# Side-chain changes in a minibinder against a DUF1805 protein

The target was a bacterial DUF1805 domain-containing protein.

Target sequence: MDAGAIQEHLELLQFDLARPLLVMKAPKGILGCGYINVETCNKTGEVCAIVTGVNTFDDMRKAKVVATSNKAVELGIQVGESGQDALNKMR

Starting minibinder: MSKLRLYLLIFASAYDYLFDRVDPEEAERLLRELFEQLKANAPDDPELNMSFEEFKARADAFVEEAQQ

Backbone model:
């Protein structure tokens, strides 16, 4: 278990498809992999930050955010910052 | 965000992703497998006590309702 995930109050979700579908659920929103559709997040009013090219949760923390939902922007989450930076803002 | 809303979001996103990338039979197989994995991740949640067809209808409604 990632000790940081416990301190960050994260739920780590992995679903095995052709490539893993990875989601890190934080108190205020999610950091999602490339399966997660930011347009759907906007339609539903959810905080979503999206990273791509990831196969592990450590990959997600290091990858750069490529898309943000409108609610994620309201939290100050920015395209180009690390997944870890986004998670910190969703604490 | 409730667990049900999170799972509907995940499913709806995967649906669009897979139907763009694999043939329809493979996409459906993977989506059925995803649904089983979602249920396994919340085995005691009565809101997930439904068939795949019912869950898919809920996901479709979830996306369409948000568009209004």
């Amino acid at each position: 278990m990632d000790a940081g995930a416990i301190q960050e109050h994260l739920e780590l979700l992995q679903f095995d498809l052709a490539r893993p579908l990875l989601v890190m659920k934080a108190p205020k929103g999610i950091l999602g992999c490339g399966y997660i559709n930011v347009e759907t997040c906007n339609k539903t009013g959810e905080v979503c930050a999206i990273v791509t090219g990831v196969n592990t949760f450590d990959d997600m923390r290091k990858a750069k955010v490529v898309a943000t939902s409108n609610k994620a922007v309201e939290l100050g989450i920015q395209v180009g910052e690390s997944g870890q930076d986004a998670l910190n803002k969703m604490r | 965000m409730s667990k049900l809303r999170l799972y509907l979001l995940i499913f709806a996103s995967a649906y669009d992703y897979l139907f763009d990338r694999v043939d329809p039979e493979e996409a459906e197989r993977l989506l059925r497998e995803l649904f089983e994995q979602l249920k396994a991740n919340a085995p005691d949640d009565p809101e997930l006590n439904m068939s795949f067809e019912e869950f898919k209808a809920r996901a479709d409604a979830f996306v369409e309702e948000a568009q209004q």

All structures and changes in binding were computed predictions, not laboratory measurements.

## Helix 1 and the flanking helices

The first mutant was S13Y+D16T, both in binder helix 1. S13 had rested against target I36 and N37, hydrogen-bonding to the N37 backbone, while binder D16 had grazed N37. The pair lowered predicted affinity. Y13 reached target I30, T40, C41 and C48 and bonded to T44, and T16 bonded to target T40. However, the N37 backbone bond disappeared, as did one from binder R5 to target T44, suggesting that the new contacts displaced better ones.

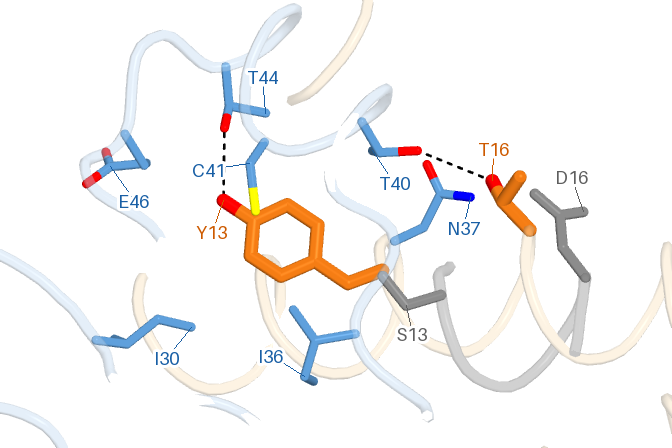
S13Y+D16T near target I36, N37, T40 and T44, with old side chains gray, new ones orange and target residues blue. The close-ups each come from a single predicted structure, whose polar contacts are dashed; the text counts only contacts that most of the models share.

In A14F+F62N, the helix 1 alanine had lightly touched target L21 and Y35, and the helix 3 phenylalanine had lain against target T44. Modelled binding suffered. F14 met target L17, L21 and Y35, but N62 scarcely reached T44, a loss that may have outweighed the added packing.

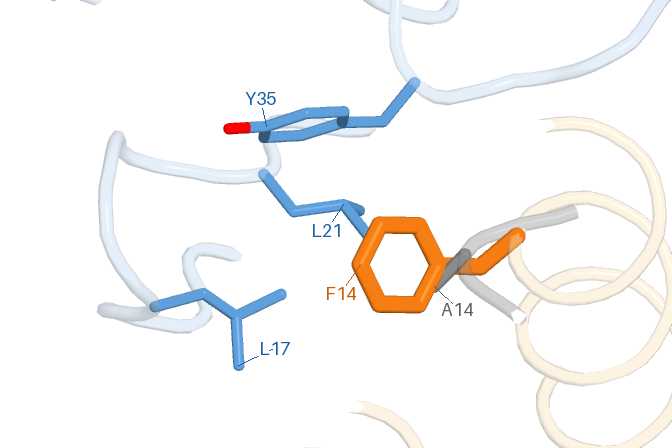
A14F beside target L17, L21 and Y35.

E33D+N41R altered two helix 2 residues with faint contacts, E33 to target D16 and N41 to target E11, L13 and F15. Introducing them gave no clear shift in predicted binding, and the parent was retained. R41 formed a salt bridge with target E11, bonded to the L12 backbone and lay along L13 and F15, while D33 stayed marginal. The contacts did not explain the lack of gain.

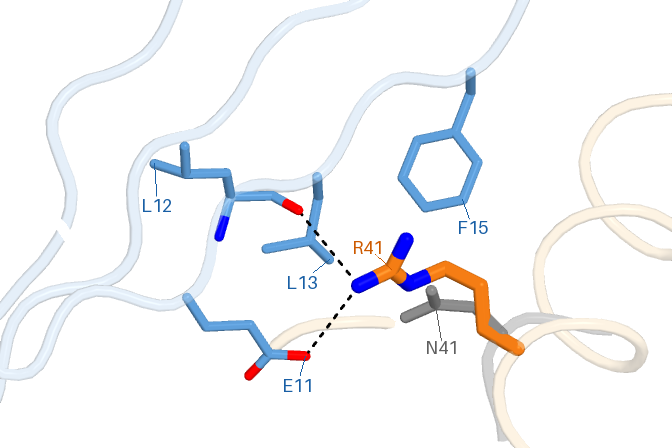
N41R beside target E11, L12, L13 and F15.

Q37N+Q67T shortened two glutamines. Q37, in helix 2, had contacted target F15 and D16 and bonded to the D16 backbone; Q67, in helix 3, had touched target K43. With these changes, the modelled interaction was undermined. T67 kept its contact, but binder N37 retained only target F15, probably because an amide one methylene shorter could not reach the backbone.

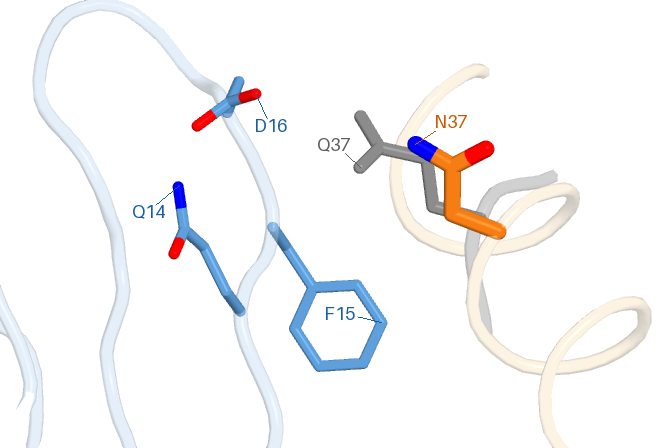
Q37N near target Q14, F15 and D16.

L6I+F62T replaced a helix 1 leucine that leaned on target K25 and the ring over target T44. In this binder, the pair was a setback for predicted binding. I6 contacted target I30 instead, and T62 made little contact with T44. Either loss could have mattered, as could the lower helix propensity of β-branched residues.

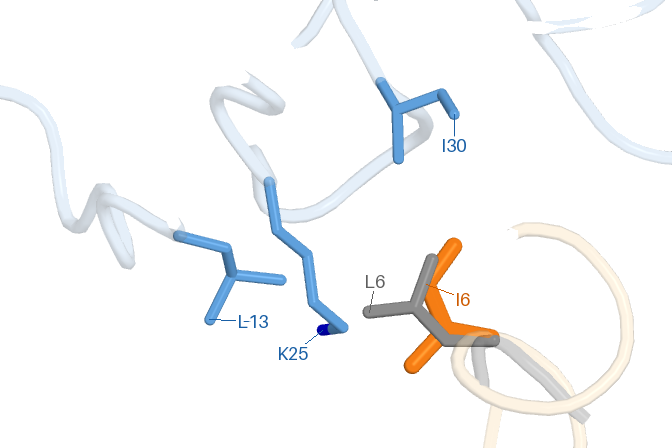
L6I among target L13, K25 and I30.

## The target loops around L17 and Y35

In L18Y+V63D, L18 of helix 1 had skimmed target L17 and Y35, and V63 of helix 3 had skimmed target T40 and K43. The changes left predicted affinity about the same and were not kept. Y18 packed against target L17 and Y35, bonding to Y35 and the A18 backbone, and D63 bonded to target T40. The cost of stripping water from these polar groups may have cancelled the benefit.

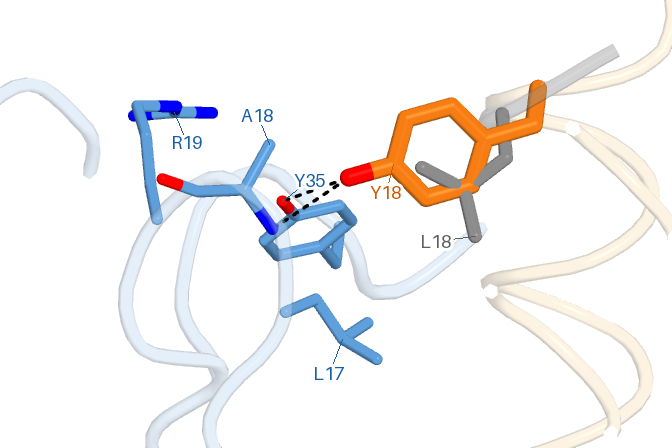
L18Y near target L17, A18, R19 and Y35.

M1G+L18R changed the binder's first residue, which had rested on target E46, and the same leucine near target L17 and Y35. Binding suffered in the prediction. G1 made no lasting contact, R18 lay against target Y35, and binder Y17 and L30 lost target G34 and L17, respectively. The contacts gained apparently did not compensate.

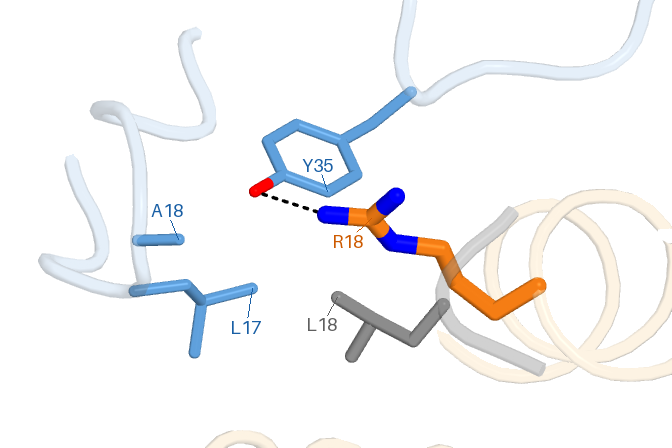
L18R near target L17, A18 and Y35.

L6P+A14G altered helix 1 where L6 had met target K25 and A14 had grazed target L21 and Y35. The result was a large decline in predicted binding. P6 still touched K25, but binder M1, S13 and Y17 lost packing with target E46, N37 and G34, respectively. Proline and glycine both disfavor helices, so these scattered losses plausibly reflected a disturbed helix 1.

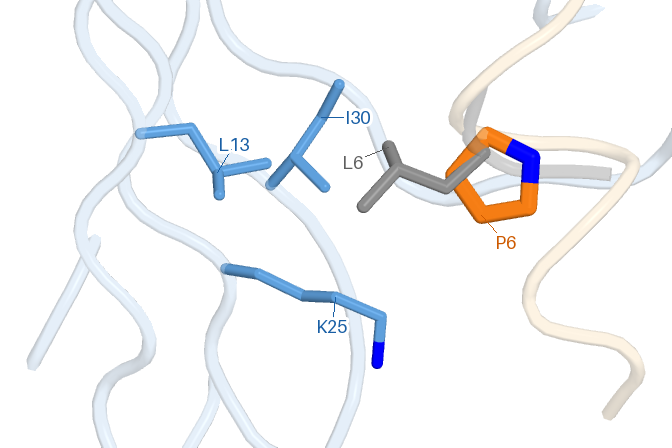
L6P among target L13, K25 and I30.

L30F+F62Y enlarged the helix 2 leucine that touched target L17 and the ring on target T44. Owing to these changes, the computed interaction was weakened. F30 added target Y35 and Y62 bonded to target E46, while binder R5 lost its bond to the target T44 backbone. The new hydroxyl may have disturbed R5, which also paired with E46.

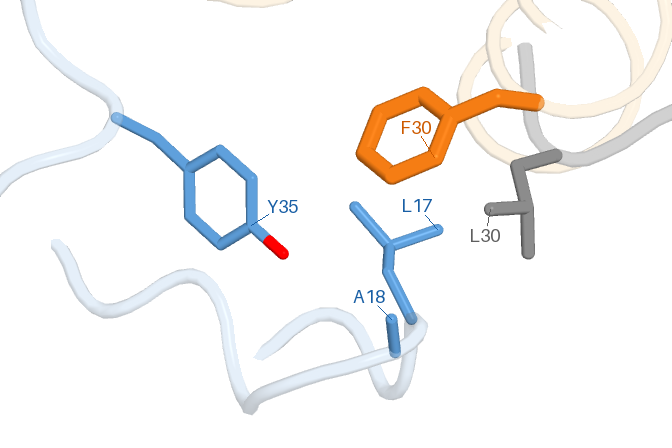
L30F beside target L17, A18 and Y35.

## The target segment from E11 to A18

V22Y+N41R combined a change at a binder loop valine lacking stable target contact with one at the asparagine bordering target E11, L13 and F15. Introduced together, they improved predicted binding, and this mutant became the parent. Y22 rested on target A18, R41 again engaged target E11, L12, L13 and F15, and binder E33 and L34 gained target L17. Since N41R had brought no gain alongside E33D, either Y22 contributed or D33 had masked a benefit; neither change was tested alone.

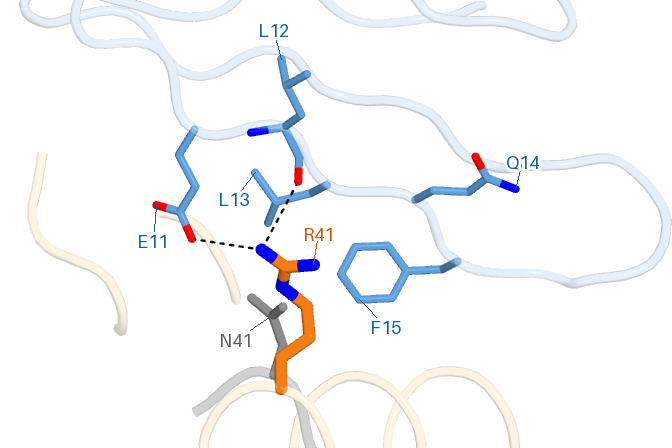
N41R along target E11, L12, L13, Q14 and F15.

I10V+Q37W was made on this new parent. I10 of helix 1 had nestled against target F15, L21 and V23, and Q37 had bonded to the target D16 backbone. The pair sharply lowered predicted affinity. V10 retained only L21, and W37 spread over target L13, Q14 and F15 without the bond. An underfilled hydrophobic patch and a missing polar anchor were both likely causes.

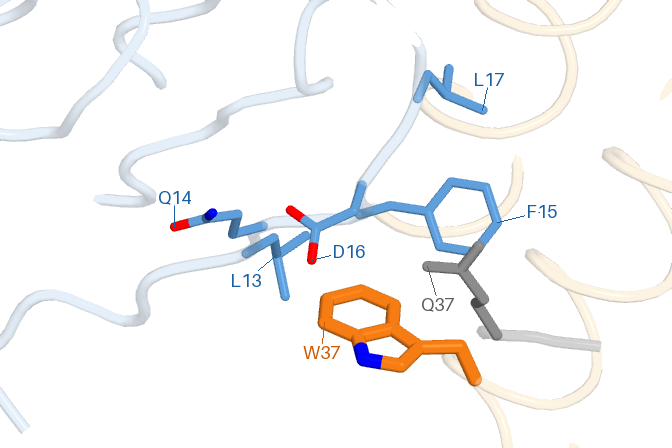
Q37W along target L13, Q14, F15 and D16.

I10W+A66S replaced the same isoleucine and a helix 3 alanine lying on target T44. Here, modelled binding suffered greatly. W10 contacted target L13, F15, V23 and I36 but not L21, and S66 touched target K43 and T44. Binder E33 and L34 lost target L17, and Q37 lost packing with target D16, suggesting that the bulky indole pushed helix 2 away.

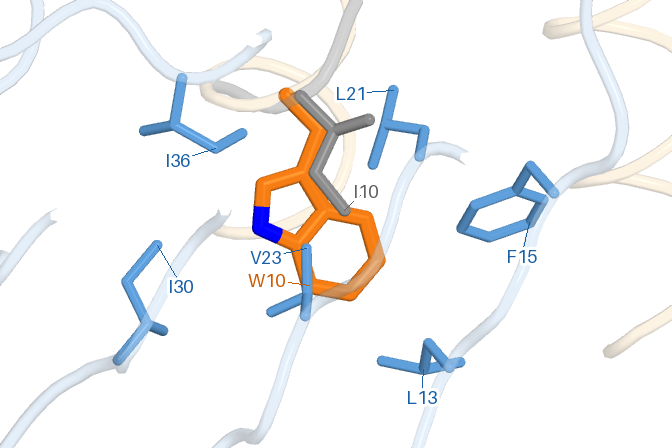
I10W among target L13, F15, L21, V23 and I36.

L30E+L38M changed two helix 2 leucines. In this parent, L30 had only brushed target L17 and A18, whereas L38 had sat against target F15. Introducing the pair yielded an improvement in predicted binding, and both were carried forward. E30 packed against target A18 and bonded to its backbone, M38 kept F15, and binder L18 gained target Y35. A carboxylate suits an exposed backbone amide, which may explain the gain, although a contribution from M38 could not be excluded.

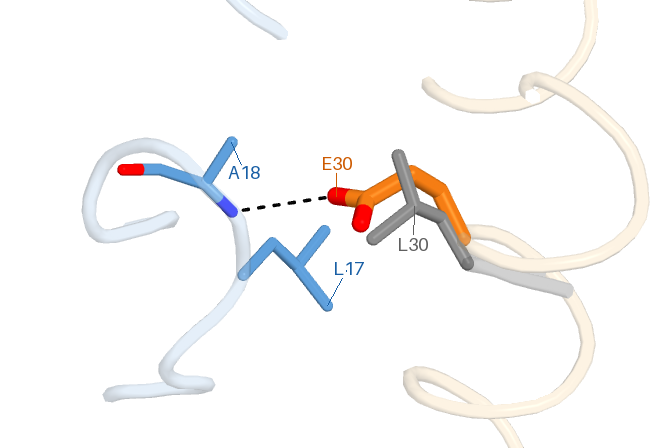
L30E beside target L17 and A18.

## Outer and target-facing positions of helices 2 and 3

E28K+E54Q altered glutamates in helices 2 and 3, neither in sustained contact with the target. The predicted interaction was essentially undisturbed, and the parent stood. The new residues also made no stable contact, so their charges probably mattered little.

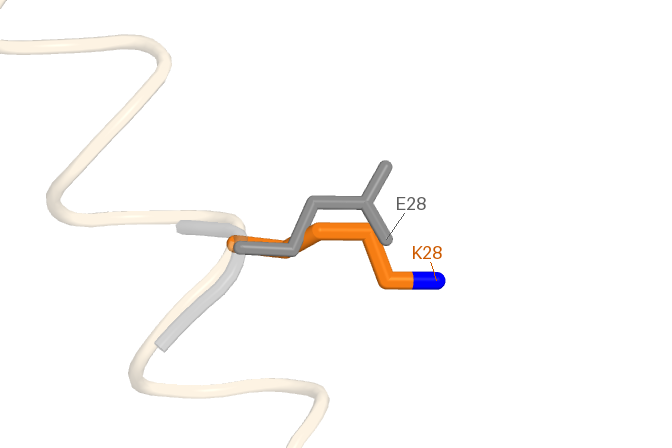
E28K, with no target residue close enough to be drawn.

E28K+E33K reversed the charge of the remote E28 and of E33, which had leaned on target L17. In this binder, the pair was about neutral for predicted binding and was not adopted. K28 stayed clear of the target and K33 only grazed target D16 and L17, implying that the E33 contact was dispensable.

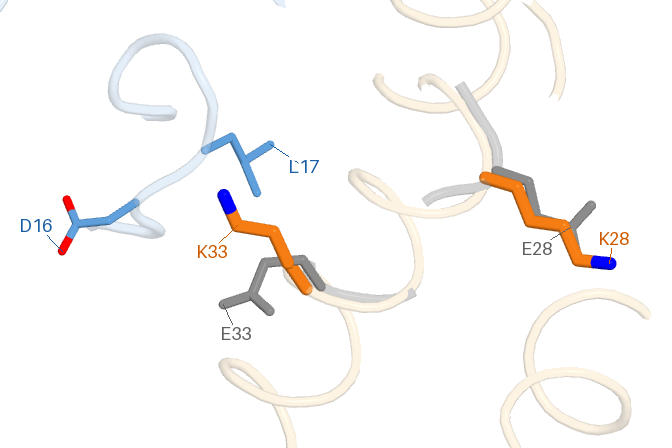
E28K+E33K with target D16 and L17.

Q37M+F62H replaced the glutamine bonded to the target D16 backbone and the phenylalanine on target T44. These changes lowered predicted affinity. M37 still touched target F15 and D16 but could not form the bond, H62 kept T44, and binder E33 and L34 lost target L17 and L21, respectively. The missing bond, common to all three Q37 replacements, was a plausible cause, as was the more polar ring.

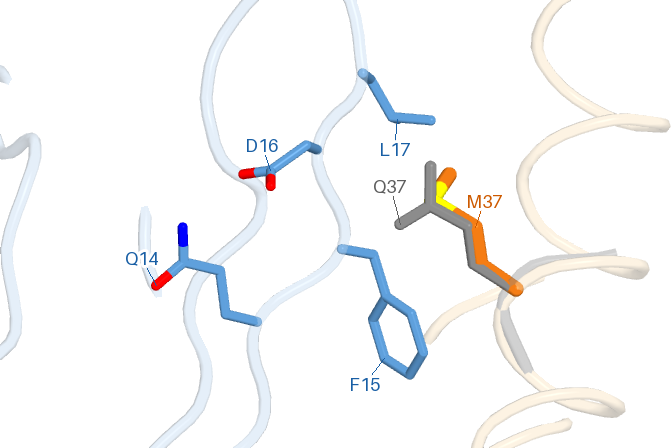
Q37M near target Q14, F15, D16 and L17.

## The whole interface

The best design carried V22Y+L30E+L38M+N41R. It was predicted to bind better than the starting design, and its interface was modelled with confidence.

Final sequence: MSKLRLYLLIFASAYDYLFDRYDPEEAERELRELFEQMKARAPDDPELNMSFEEFKARADAFVEEAQQ

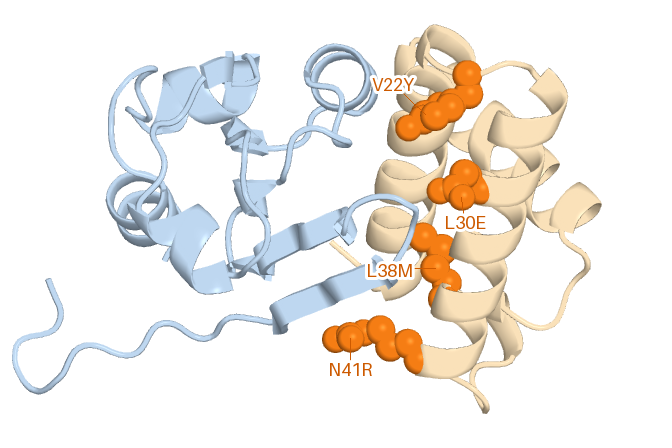
The final complex, with the target pale blue, the binder pale orange and side chains that differ from the start as orange spheres.

The predictions favored a closely fitted hydrophobic center, with binder I10 against target L21 and V23, and binder Y7, L34 and M38 around target F15. Around it, they favored polar side chains able to reach the target backbone: binder S13, E30, Q37 and R41 bonded to target N37, A18, D16 and L12, respectively. At the edges, binder L6 met target K25, Y17 met target Y35, R5 paired with target E46, and F62 covered target T44. Binder Y22 was retained, although its contact with target A18 was not evident in the final model, nor was the R41 salt bridge.

Because changes came in pairs, preferences at single positions remained inferences. The predictions argued against shrinking or enlarging binder I10, giving up the Q37 hydrogen bond, replacing L6 or F62, placing aromatic rings at positions 13 or 14, and putting proline or glycine in helix 1. They favored keeping the existing packing and backbone bonds while extending contact along the target segment from L12 to A18.